# Editing a minibinder against SoxS

A lone phenylalanine sits among leucines, acidic side chains and arginines on one face of SoxS, a regulatory protein from Escherichia coli. That face was the site for a 92-residue helical minibinder, with each variant built on the running best. Every structure here, and every call on whether binding improved, weakened or held, came from computation rather than measurement.

Target: SHQKIIQDLIAWIDEHIDQPLNIDVVAKKSGYSKWYLQRMFRTVTHQTLGDYIRQRRLLLAAVELRTTERPIFDIAMDLGYVSQQTFSRVFRRQFDRTPSDYRHRL

Starting binder: MESFRERQKRDLEVLLKLFEEEVYRRNPRLREFKEEFEEKLRKLNSKRGALEASAFMLSLLDKARASPKPLSDEEVERILSAWRAIVERYAQ

Folding the sequences together gives this model.
Amino acid sequence: SHQKIIQDLIAWIDEHIDQPLNIDVVAKKSGYSKWYLQRMFRTVTHQTLGDYIRQRRLLLAAVELRTTERPIFDIAMDLGYVSQQTFSRVFRRQFDRTPSDYRHRL
Amino acid sequence: MESFRERQKRDLEVLLKLFEEEVYRRNPRLREFKEEFEEKLRKLNSKRGALEASAFMLSLLDKARASPKPLSDEEVERILSAWRAIVERYAQ
């Protein structure tokens, strides 16, 4: 079923969330076209694949900020952001705090 | 790799004792989250499981700091330090 297909894909995405991961990579892994995959994903999850990946990457970033000492720059680059500035803006939008503030202010 | 699970279990026992002493006993309402947290801790053998356990733990700590008898910065840092030790050993 579409639900089973998407659930399996989500598990795979989560296991690879710390690697270069975009819609082309996910579609290739799934064996479906980007269009069909997005349709299935939206039907099952009520959000786009891109939004899901962004949300999960920001969750991973939040975890790493609080549970490791990795430099913020390295966290941002490993999650595929073009710059620490871009990462900080996106992170603040979701968590209402900069990555530095989130790490150091409980 | 076979001793990995035994070492992880010992580290988890330290973490769970900290949660019992610092979180659940101090703010009994938070005990409703204990079973779910421990279930997530049993799944630390994968990246997905580790991510979900970490996110759950951080949310629980946020609740504990917002509770009537909030955790101090020192108490939170002690729990995070214990968690970092577990994550370091799981990093694969």

## 1. K47L, R48K and L58I

All three edits fell in the binder's third helix. Lys47 had touched target Glu15 and Asp18, Arg48 had formed a salt bridge with target Asp14, and Leu58 had rested on target Val63 and Arg66.

The variant was predicted to bind less readily and was dropped. It had no reliable placement on SoxS, possibly because replacing Lys47 removed a salt bridge to target Asp18.

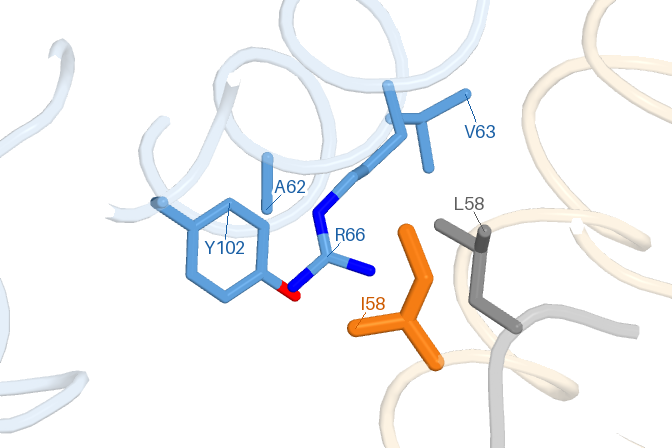
L58I beside target Val63 and Arg66, with the old side chain gray, the new one orange and target residues blue. Dashes in these pictures mark polar contacts in a single prediction; the text counts only contacts that most of the models share.

## 2. Q8R, R31E and R48K

Binder Gln8 and Arg31, in the first and second helices, had no steady target contacts, while Arg48 touched target Ala11, Asp14 and Glu15.

This binder underperformed the running best in the prediction and was discarded. Its position was uncertain, so contacts could not explain the loss, though R48K was the only edit at the interface.

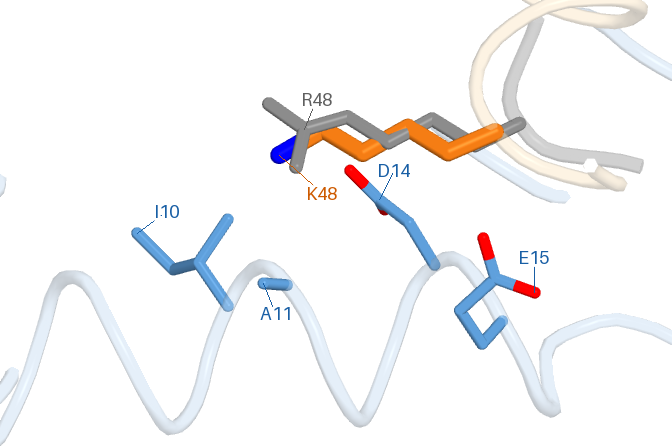
R48K beside target Ala11, Asp14 and Glu15.

## 3. S46N, R48I and A55Y

Ser46, in a binder loop, had hydrogen-bonded to target Glu15. Binder Arg48 had paired with target Asp14, and Ala55 had touched only target Leu59.

The computed verdict was strongly stabilizing, making this the running best. The binder shifted: Ile48 lay against target Asp14, Ile17 and Arg56, Tyr55 reached target Leu59, Ala62 and Phe95, and Phe4 met target Asp18 and Leu60. Broader nonpolar contact probably helped, though no single edit could be credited.

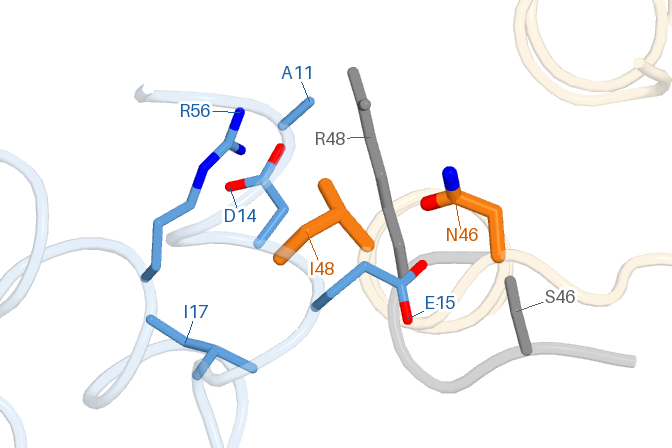
R48I and S46N near target Asp14, Glu15, Ile17 and Arg56.

## 4. V14N, L58G and R65Q

Binder Val14 had touched target Thr67, and Leu58 had covered target Val63 and Arg66. Binder Arg65 sat near two other positive charges, target Arg66 and Arg105.

The edits were modelled as favorable and carried forward. Gln65 hydrogen-bonded to target Arg105, which also gained a salt bridge from binder Asp62. Relief of charge repulsion may have outweighed the contact given up by Asn14 and Gly58.

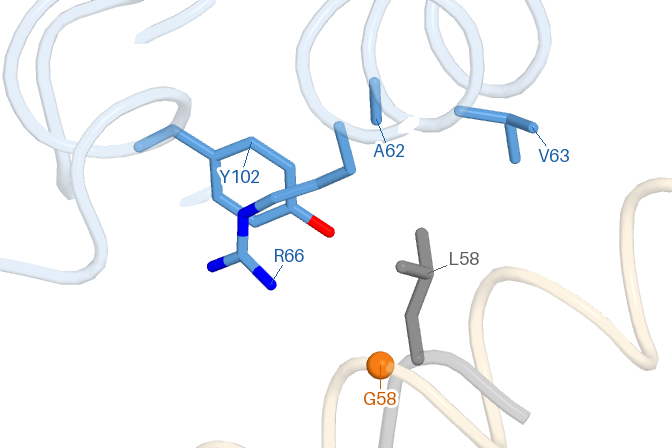
L58G near target Val63, Arg66 and Tyr102.

## 5. D11Q, I48S and Y55V

Binder Asp11 had hydrogen-bonded to target Thr67, and Ile48 had leaned on target Asp14 and Arg56. Tyr55 had spanned target Leu59, Ala62, Phe95 and Tyr102.

Predicted affinity fell, and the running best stood. Ser48 made hydrogen bonds to target Asp14, but Val55 reached only target Leu59. The new polar bonds apparently did not repay the lost packing.

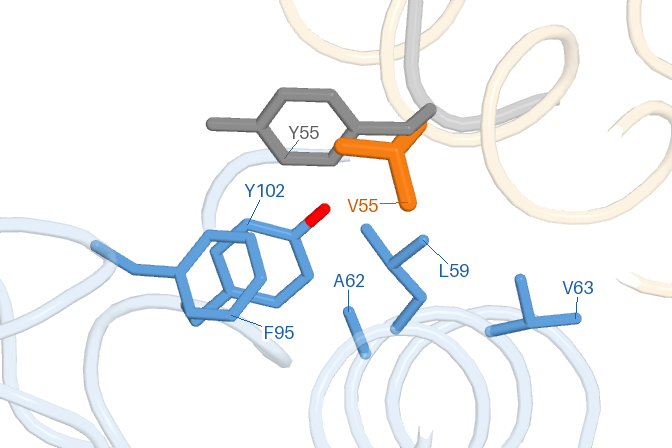
Y55V facing target Leu59, Ala62, Phe95 and Tyr102.

## 6. I48V, D62W and Q65I

Binder Ile48 had touched target Asp14 and Arg56. Farther along the helix, Asp62 had formed salt bridges with target Arg66, Arg97 and Arg105, and Gln65 had hydrogen-bonded to the last of these.

The variant was expected to bind far less readily and was set aside. No dependable arrangement emerged. Hydrophobic replacements plausibly left the target's arginine cluster without its polar partners.

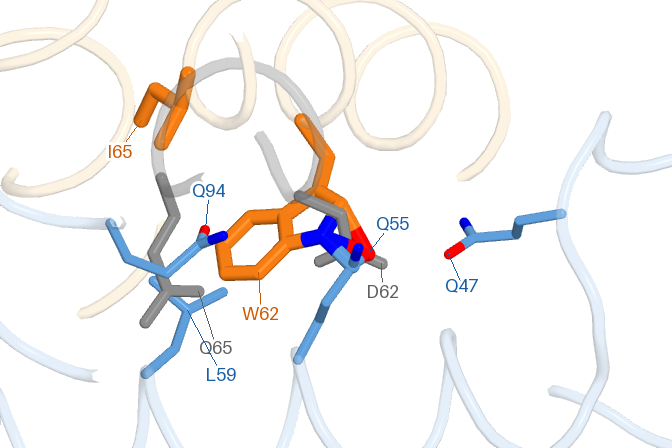
D62W and Q65I, with the old binder laid onto the new pose, near target Gln47, Gln55, Leu59 and Gln94.

## 7. L18E and G58L

Leu18, in the binder's first helix, had no lasting target contact, and Gly58 only grazed target Arg66.

This binder was predicted to outbind the running best and replaced it. Glu18 formed a salt bridge with target Arg105, and the restored Leu58 settled against target Arg66. Either the extra negative charge or the packing along arginine's long side chain could have supplied the gain.

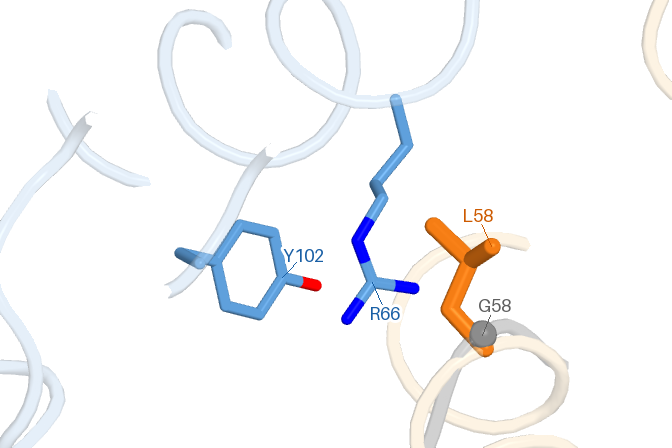
G58L beside target Arg66 and Tyr102.

## 8. I48S, S59D and Q65R

Binder Ile48 had nestled against target Asp14, Ile17 and Arg56. Ser59 had no steady partner on SoxS, and Gln65 by now only brushed target Arg105.

The edits were computed to be strongly destabilizing and were not kept. Ser48 hydrogen-bonded to target Arg56 but lost target Ile17, while Arg65 put positive charge beside target Arg105. Thinner packing and renewed repulsion were both likely costs.

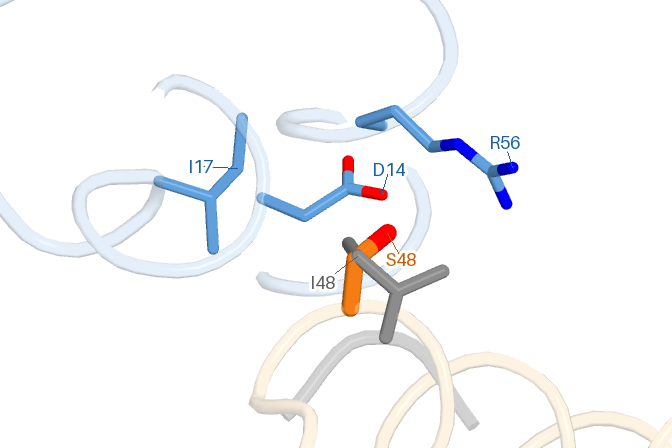
I48S beside target Asp14, Ile17 and Arg56.

## 9. E18S and D62W

Both original binder residues had made salt bridges: Glu18 with target Arg105, and Asp62 with target Arg66, Arg97 and Arg105.

The prediction was highly unfavorable, leaving the running best unchanged. The binder could not be placed with confidence, perhaps because both acids facing the arginine cluster were gone.

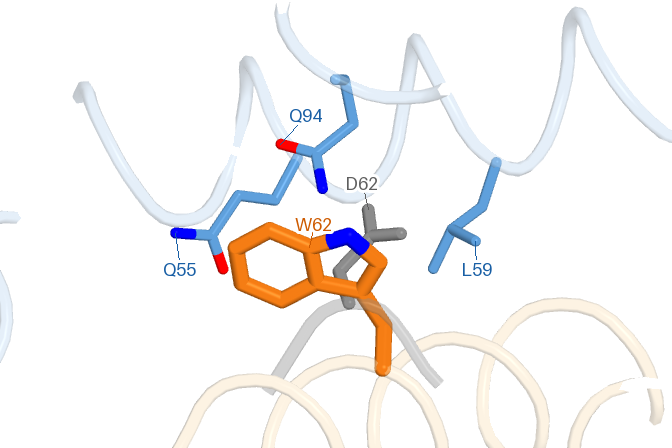
D62W, with the old binder overlaid on the new pose, near target Gln55, Leu59 and Gln94.

## 10. R7M, Y55F and Q65K

Binder Arg7 had paired with target Glu64, Tyr55 had occupied the patch around target Phe95, and Gln65 had lightly touched target Arg105.

Modelled affinity fell sharply, and the variant was dropped. Phe55 kept the tyrosine's packing partners, but Met7 could not form the salt bridge and Lys65 brought like charge near target Arg105. The charge changes seemed the likelier cause.

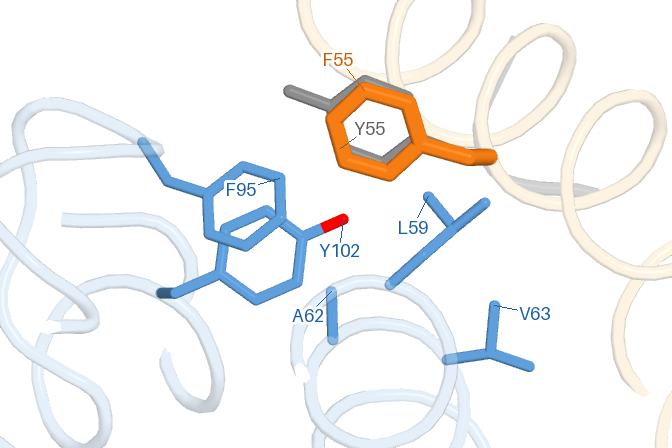
Y55F among target Leu59, Ala62, Phe95 and Tyr102.

## 11. N14A and N46S

Neither Asn14, in the binder's first helix, nor Asn46, in its loop, had held a steady target contact.

The variant was predicted to bind about as before and was not adopted. Ala14 stayed clear of SoxS and Ser46 only skimmed target Glu15, suggesting that these positions contributed little.

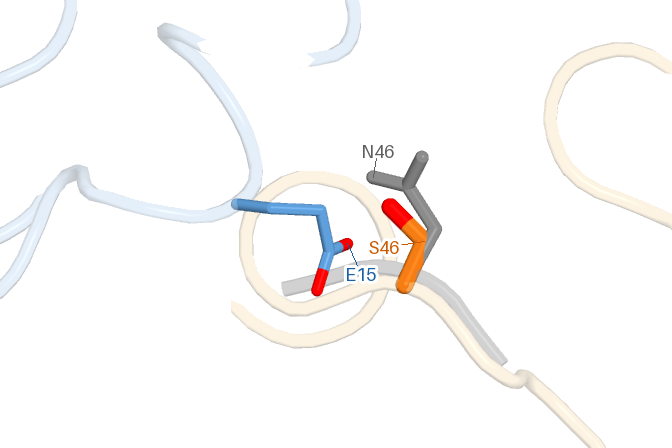
N46S near target Glu15.

## 12. F4E, Y55E and D62E

Binder Phe4 had lain against target Asp18 and Leu60, and Tyr55 against the patch around target Phe95. Asp62 had bridged the target's three clustered arginines.

In the prediction, this binder fell far short of the running best and was discarded. It found no convincing position. Trading two aromatic rings for charges may have cost too much packing, or the longer acid at binder position 62 may have fitted poorly.

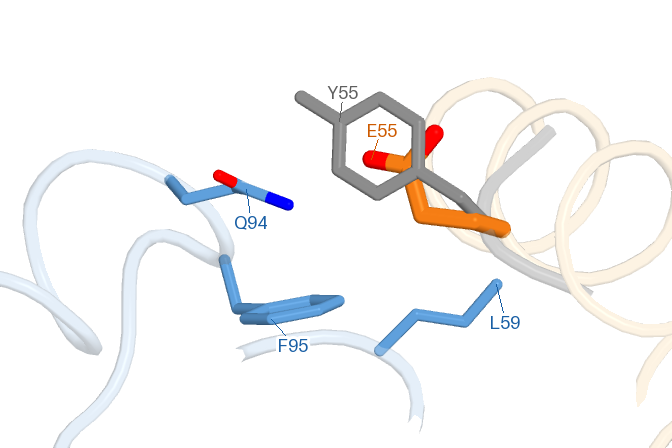
Y55E, with the old binder laid onto the new pose, near target Leu59, Gln94 and Phe95.

## 13. R31K and Y55E

Binder Arg31 had no steady target contact, whereas Tyr55 touched target Leu59, Ala62, Phe95 and Tyr102.

The computed verdict was roughly neutral, and the running best stayed. Glu55 still touched target Leu59 and Phe95, while binder Glu52 and Tyr90 gained polar bonds to target Arg56, possibly compensating. The ring therefore looked dispensable, pointing to F4E, D62E or the combination of edits as the previous variant's problem.

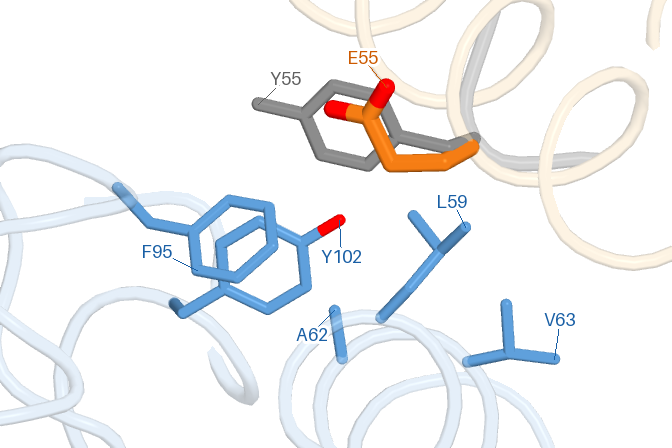
Y55E facing target Leu59, Ala62, Phe95 and Tyr102.

## 14. I48R and Q65R

These edits restored two of the binder's starting arginines. Ile48 had contacted target Asp14, Ile17 and Arg56, and Gln65 had just reached target Arg105.

The pair was modelled as very unfavorable and was not kept. No trustworthy complex emerged. Repulsion from target Arg56 and Arg105 was a plausible reason.

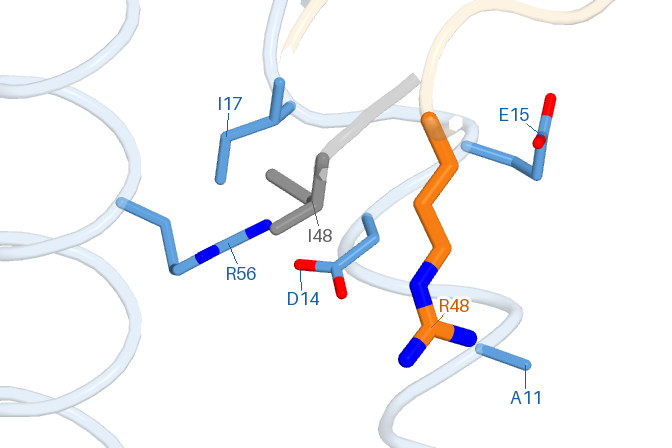
I48R near target Asp14, Glu15, Ile17 and Arg56.

## What SoxS wants from a binder

The overall best was variant 7, predicted to bind far better than the start and with a confidently modelled interface. It carried V14N, L18E, S46N, R48I, A55Y and R65Q.

Final binder: MESFRERQKRDLENLLKEFEEEVYRRNPRLREFKEEFEEKLRKLNNKIGALEASYFMLSLLDKAQASPKPLSDEEVERILSAWRAIVERYAQ

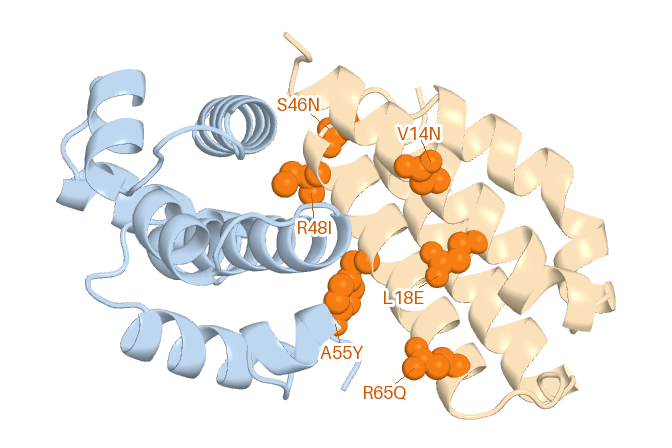
The final complex, with SoxS pale blue, the binder pale orange and side chains that differ from the start as orange spheres.

The predictions favored nonpolar packing along the binder's third helix: Ile48 against target Ile17 and Arg56, Leu51 on target Leu59, Leu60 and Val63, and Leu58 on target Arg66. Binder position 55 seemed to need enough length to reach target Phe95, which tyrosine and glutamate both had. From the first helix, Phe4 added contact with target Leu60.

Around that core, they favored complementary charge: binder Asp62 facing target Arg66, Arg97 and Arg105, Glu18 also meeting target Arg105, Arg7 paired with target Glu64, and Lys47 with target Asp18. Neutral, polar glutamine suited binder position 65.

Since edits always came in groups, the warnings are inferences. The predictions argued against putting a positive charge at binder position 65, replacing Asp62, or exchanging Ile48 for a smaller or positively charged side chain.